Nanobody mutations against a bacterial four helix bundle protein

The target was a bacterial four helix bundle protein: MQSLGNILKTKTVDKNKYIFREFQDYGVRLAEDLGDLAHKSLYIRLAKTVDRQILEQCKRFVIDSNANNKGALFMWKMKQLHQKVHNT

The starting nanobody, numbered sequentially along its chain, was: QVQLVETGGGLVQPGGSLRLSCTASGFSSIILAENWVRQAPGKGLEWLSSITAFDDETLYADSVKGRFTISRDNAKNTLYLQMNSLQPDDTAVYFCAKEVFTDSLEFEDYWGQGTQVTVSS

In silico complex, binder last:
């Protein structure tokens, strides 16, 4: 008699496929929230490569702003965080 | 394929005015800020003015504040520097520079080739 836990362990799921879709969904939503869908593919690549905590910190900084170009402000904040790391 | 081209330089008499233009093409990058910088003969680079992409905030060096005005036309992808009350010590090569985030996920600066401004009698 197999437990439900043992049955689920024998399923093979392509985690790379689901991980890529998660990055794609996050990147598209970020581009939408920033009003910068013209650079959608860039935000997807950021979601795949940059620490998610950094992306969330930059997003929180931008969301409350009155900036006319939130995509540019997002990148400006990311550059500030990047420069702090390089200057240590 | 990215190109920045400065125009509008030339010879002008003291007290005169010029408007420099910097036209960008081939950009797929996110621009963060745009800058004017000059290099006088035998001297280093001097930052003059900046405009941010996110809120159009302008900044000026004390040496040009009140005489120079930075502006941008996003529809034409063109950055401007209006220079008034020019004096001989404003003689320099003037460069535009853009701070960008590239498709390679790098922060980079792009520079134009420069345009010569000569202020003399």
């Amino acid at each position: 008699m197999q437990s439900l836990g043992n049955i689920l362990k024998t399923k093979t799921v392509d985690k790379n496929k689901y991980i890529f879709r998660e990055f794609q969904d996050y990147g598209v939503r970020l581009a939408e929230d920033l009003g910068d869908l013209a650079h959608k593919s860039l935000y997807i690549r950021l979601a795949k490569t940059v620490d998610r905590q950094i992306l969330e910190q930059c997003k929180r900084f931008v969301i409350d702003s009155n900036a006319n170009n939130k995509g540019a402000l997002f990148m400006w904040k990311m550059k500030q965080l990047h420069q702090k790391v390089h200057n240590t | 394929q990215v190109q920045l081209v400065e125009t509008g330089g030339g010879l002008v008499q003291p007290g005169g005015s010029l408007r420099l233009s910097c036209t960008a093409s081939g950009f797929s990058s996110i621009i963060l800020a745009e800058n004017w910088v000059r290099q006088a003969p035998g001297k280093g680079l001097e930052w003059l003015s900046s405009i941010t992409a996110f809120d159009d905030e302008t900044l000026y060096a004390d040496s040009v504040k009140g005489r120079f005005t930075i502006s941008r036309d996003n529809a034409k992808n063109t950055l401007y520097l209006q220079m008034n009350s020019l004096q001989p010590d404003d003689t320099a090569v003037y460069f535009c520079a853009k701070e960008v985030f590239t498709d390679s996920l790098e922060f980079e600066d792009y520079w134009g080739q420069g345009t010569q401004v000569t202020v003399s009698s």

Nothing was measured in the lab; all structures and effects on binding are a model's predictions.

Trial 1. The first mutations to the nanobody were L32->I + D103->G. In CDR1, L32 lay against target M75, W76 and K79, while D103 in CDR3 made a backbone hydrogen bond to target R45. Predicted affinity decreased, and the starting sequence remained the working design. The variant could not be placed reliably. A reshaped hydrophobic contact or a more flexible CDR3 could have been responsible.

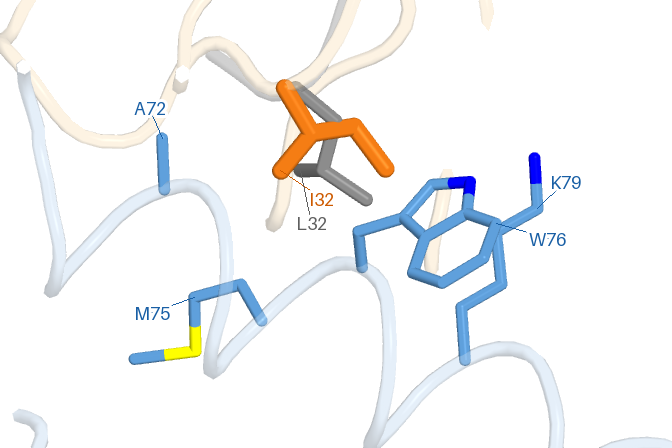
L32->I beside target A72, M75, W76 and K79, with the old side chain gray, the new one orange and target residues blue. Here and below, any dashes link polar atoms that lie close in one sampled model; the discussion ignores those that don't recur across predictions.

Trial 2. F54->Q + F101->Y changed two aromatic residues. F54 in CDR2 rested on target A72, L73 and W76 and formed backbone-to-backbone hydrogen bonds with N68 and N69; F101 in CDR3 contacted target L42, L46, M75 and M78. The pair was predicted to be deleterious. No dependable pose emerged, but both mutations brought polar groups to largely hydrophobic patches, where shedding water may have been costly.

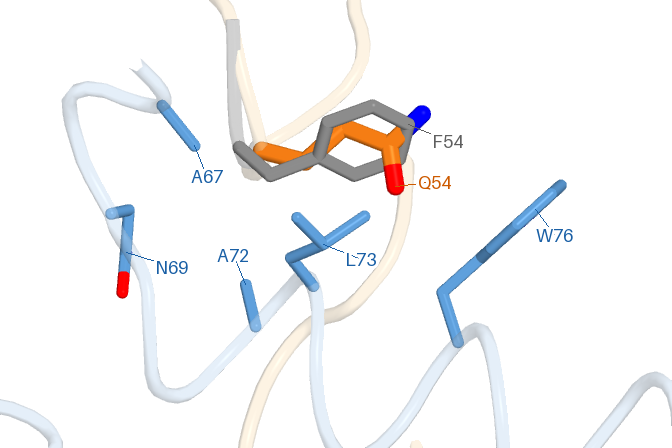
F54->Q with target A67, N69, A72, L73 and W76.

Trial 3. F101->Y + F107->Q altered CDR3, where F101 sat on target L42, L46, M75 and M78, and F107 on target M78, K79 and H82. This variant was inferior by the score. Its placement was uncertain, so a buried hydroxyl at 101 and the loss of the ring at 107 both remained possible causes.

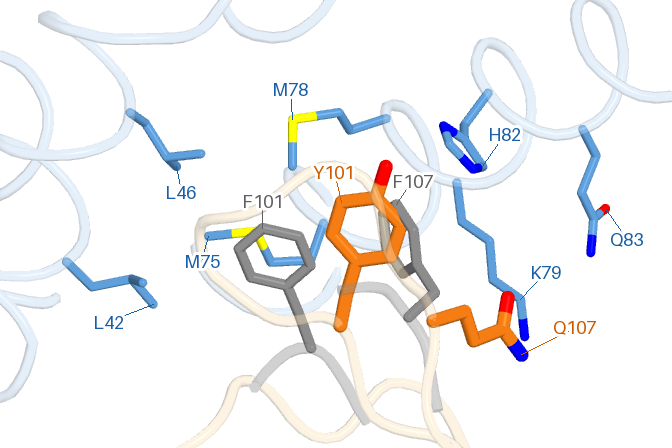
F101->Y + F107->Q overlaid on the working design's pose, with target L42, L46, M75, M78, K79 and H82.

Trial 4. In S28->T + E108->R, the CDR1 serine only grazed target H39, and the CDR3 glutamate had no lasting target contact. The combination was predicted to be neutral and was not kept. T28 still grazed H39, and R108 found no steady partner, which probably explains the indifference. Elsewhere, nanobody I30 gained contact with target A72, and nanobody F107 lost target H82.

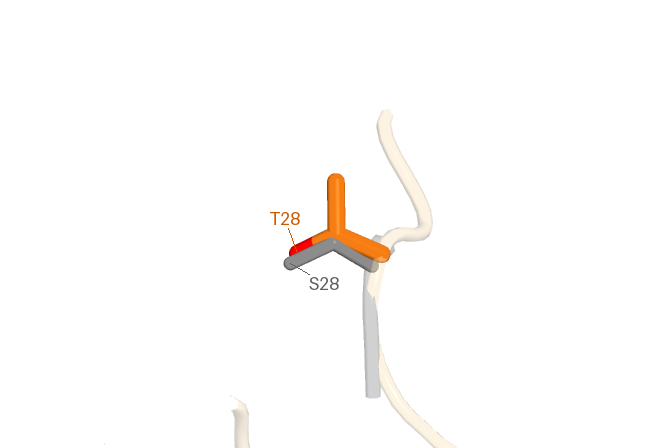
S28->T, with no target residue near enough to draw.

Trial 5. E99->I + F107->G replaced the CDR3 glutamate that formed a salt bridge with target K79, along with the ring touching target M78, K79 and H82. The change was predicted to diminish binding. There was no trustworthy pose to inspect. Stripping away the ring, removing the charge pair or loosening the loop with glycine could each have contributed.

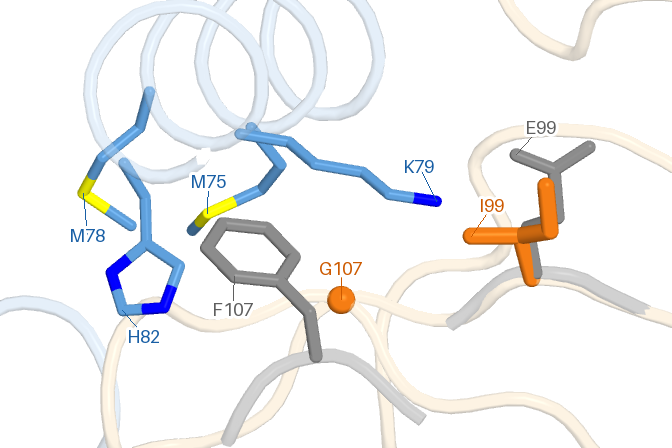
E99->I + F107->G overlaid on the working design's pose, with target M75, M78, K79 and H82.

Trial 6. E108->R was tried alone, replacing a glutamate with no consistent target partner. Predicted affinity was essentially unchanged, so the starting sequence stayed. R108 again made no persistent contact, suggesting that charge here mattered little. Nanobody I30 picked up target A72, while nanobody L32 and F107 lost target K79 and H82, respectively.

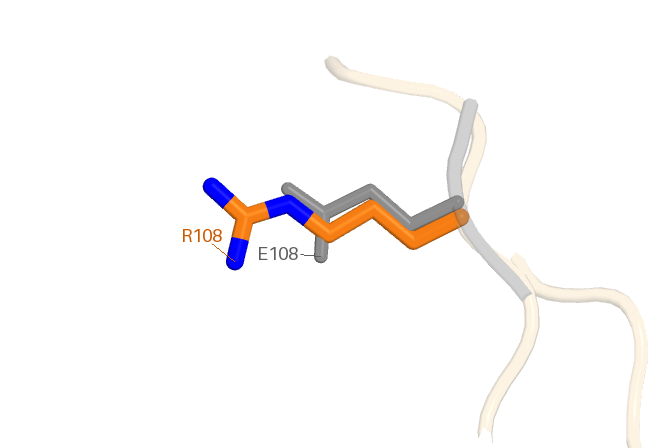
E108->R, with no target residue within drawing range.

Trial 7. F54->W + E57->S fell in CDR2. F54 covered target A72, L73 and W76 and bonded to the backbone of N68 and N69, whereas E57 had no stable contact. Predicted affinity increased, and both mutations entered the working design. W54 kept the same partners, and S57 gained none. Nanobody I30 added target A72, nanobody F107 traded target H82 for M75, and nanobody L32 lost target K79. The larger indole may have covered its patch more fully, though this trial alone could not divide the credit.

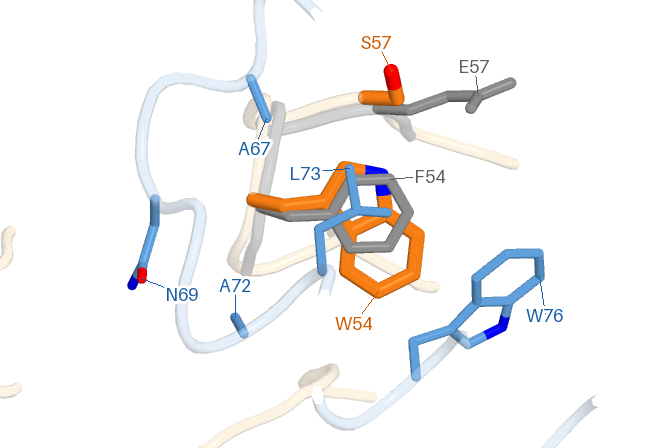
F54->W + E57->S with target A67, N69, A72, L73 and W76.

Trial 8. D55->K + D103->F replaced two aspartates: D55 in CDR2 brushed target N68, and D103 made the backbone hydrogen bond to target R45. By the score, the result was inferior to the working design. K55 still brushed N68, while F103 lay against target S41, L42 and R45 without the hydrogen bond. The new packing may not have repaid that loss, although the altered charge could also have mattered.

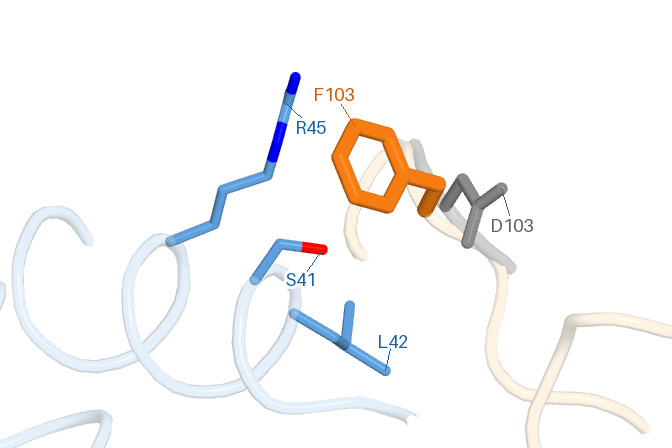
D103->F with target S41, L42 and R45.

Trial 9. W54->F restored phenylalanine while retaining S57. The tryptophan had contacted target A72, L73 and W76, with backbone bonds to N68 and N69. The reversal was predicted to be deleterious, so W54 stayed. F54 touched the same hydrophobic residues but lost the bond to N69. This isolated a preference for tryptophan, plausibly because its broader ring seated CDR2 better.

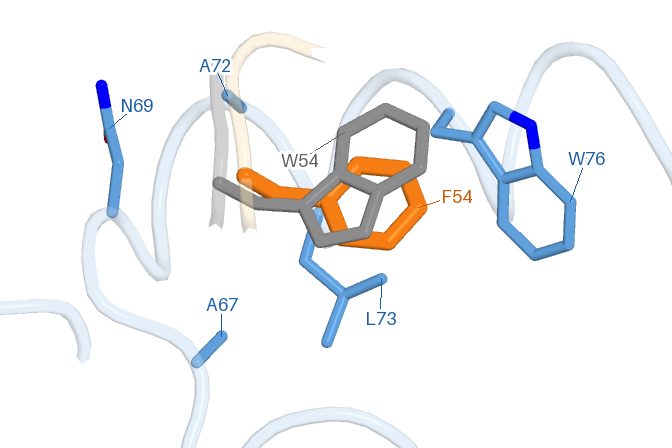
W54->F with target A67, N69, A72, L73 and W76.

Trial 10. S28->D + A53->V involved two light contacts, S28 with target H39 and A53 in CDR2 with target N69 and A72. Predicted affinity decreased. D28 remained marginal, while V53 made fuller contact with N69 and A72. The contacts offered no clear explanation; valine may have crowded the loop beside nanobody W54, or the added negative charge may have been unfavorable.

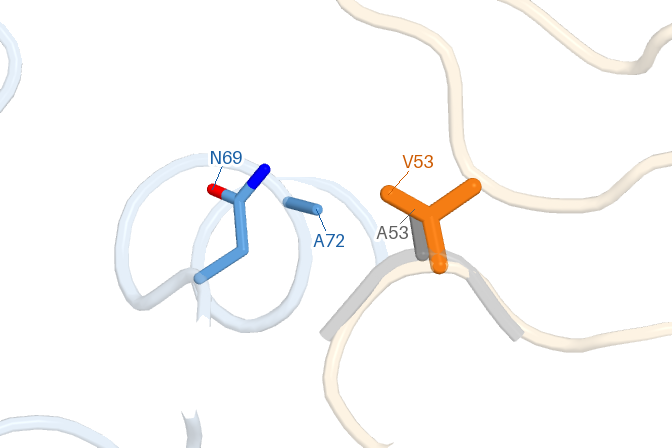
A53->V with target N69 and A72.

Trial 11. S28->R + F107->E put charges where S28 had skimmed target H39 and F107 had leaned on target M75, M78 and K79. The pair was predicted to diminish binding greatly. No reliable complex was obtained. Glutamate would be a poor match for two methionines, even with a lysine nearby, but a contribution from R28 could not be excluded.

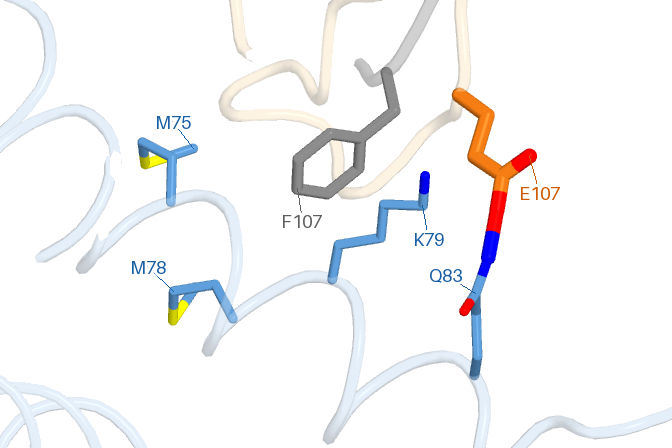
F107->E with target M75, M78, K79 and Q83.

Trial 12. F107->Y added a hydroxyl to the ring that contacted target M75, M78 and K79. It was predicted to be beneficial and joined the working design. Y107 gave up M78 but stayed against M75 and K79 and hydrogen-bonded to the backbone of both. Tyrosine probably suited the site because it preserved aromatic packing while its hydroxyl found polar partners.

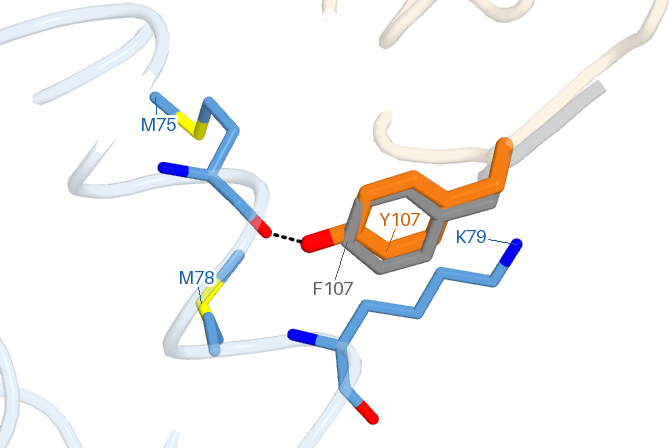
F107->Y with target M75, M78 and K79.

Trial 13. F101->T + Y107->L exchanged two CDR3 rings for smaller side chains. F101 had covered target L42, L46, M75 and M78, and Y107 had both touched and hydrogen-bonded to target M75 and K79. Predicted affinity decreased sharply, and the binding geometry was unresolved. Threonine likely left hydrophobic surface uncovered, and leucine had no hydroxyl to offer, but their separate costs were unknown.

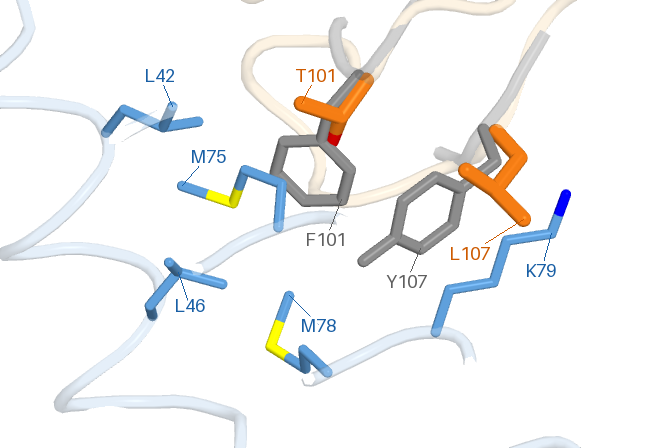
F101->T + Y107->L overlaid on the working design's pose, with target L42, L46, M75, M78 and K79.

Trial 14. W54->F + D103->E changed the ring on target A72, L73 and W76 and lengthened the residue bonded to target R45. The variant was inferior by the score. F54 kept that packing and the backbone bonds to target N68 and N69, and E103 kept its bond, so the contacts did not explain the decline. Given trial 9, the smaller ring may have sufficed, leaving the effect of E103 unclear.

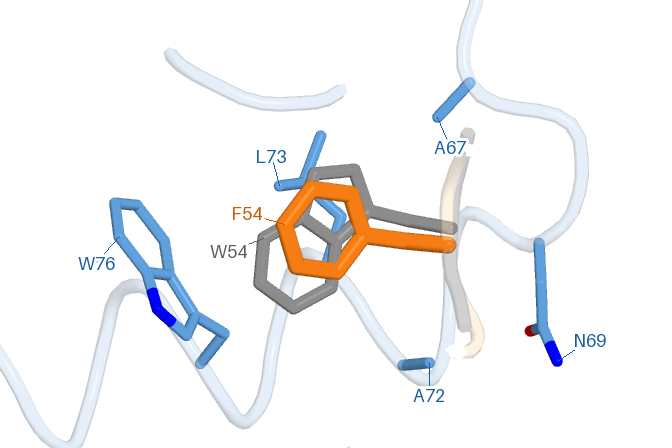
W54->F beside target A67, N69, A72, L73 and W76.

Trial 15. I31->L + L105->F paired a CDR1 residue that just reached target A72 with a CDR3 leucine nestled against target L42, R45 and L46. Together they were predicted to be strongly deleterious. The model settled on no convincing pose. Phenylalanine may have been too bulky for the leucine's site, or the different branching at 31 may have disturbed CDR1.

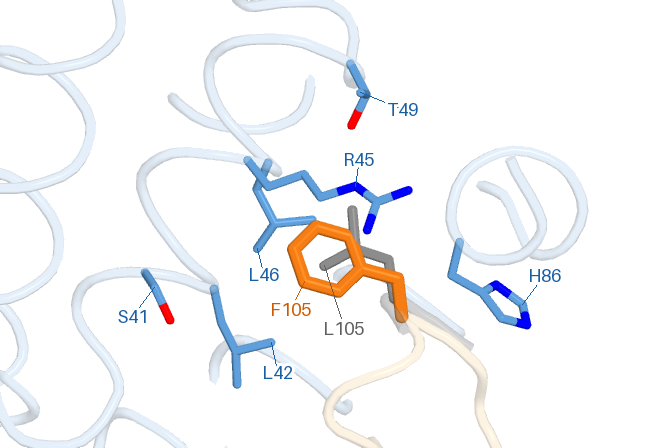
L105->F with target S41, L42, R45, L46, T49 and H86.

Trial 16. S28->Y + D109->R replaced the serine at the fringe of target H39 and a CDR3 aspartate without a steady target contact. This was predicted to boost binding, and both mutations were carried forward. Neither new side chain engaged the target consistently, and the salt bridge from nanobody E99 to target K79 disappeared. The contacts did not account for the gain, and neither mutation could be credited alone.

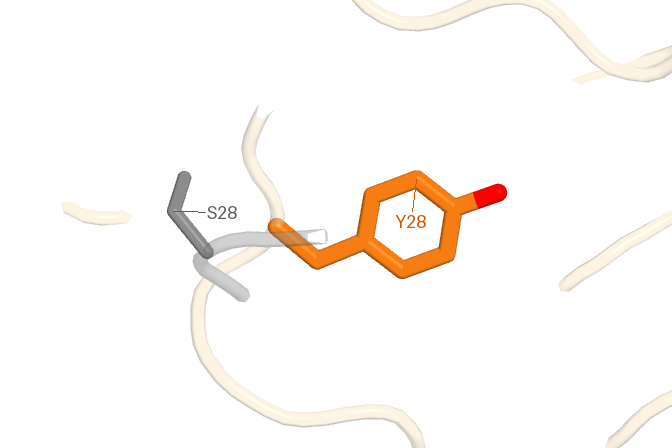
S28->Y, with no target residue close enough to show.

The best design overall came from trial 16 and carried S28->Y + F54->W + E57->S + F107->Y + D109->R. It was far superior to the start by the score, with an interface predicted at moderate confidence. Its sequence was: QVQLVETGGGLVQPGGSLRLSCTASGFYSIILAENWVRQAPGKGLEWLSSITAWDDSTLYADSVKGRFTISRDNAKNTLYLQMNSLQPDDTAVYFCAKEVFTDSLEYERYWGQGTQVTVSS

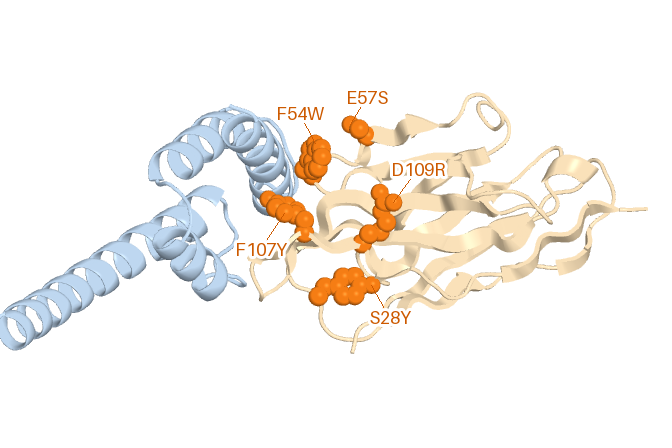
The whole final complex, with the target pale blue, the nanobody pale orange and side chains that differ from the start as orange spheres.

Against this target, the predictions favored hydrophobic coverage of the helices, supported by hydrogen bonds involving backbone. The clearest preferences in the nanobody were tryptophan at 54, over target A72, L73 and W76 with backbone bonds to N68 and N69, and tyrosine at 107, against target M75 and K79. The rest of the interface came from retained residues: aromatic F101 on target L42, L46, M75 and M78; aliphatic L105 on target L42, R45, L46 and T49; aliphatic I30 and L32 around target M75; and D103, with its backbone bond to target R45. None of these was mutated alone, so their requirements were less certain.

The predictions disfavored returning to phenylalanine at 54 and, on the evidence of paired mutations, losing the rings at 54, 101 or 107, adding a hydroxyl at 101, or adding bulk at 53, 103 or 105. They tolerated a charge reversal at 108 and did not require the salt bridge to target K79.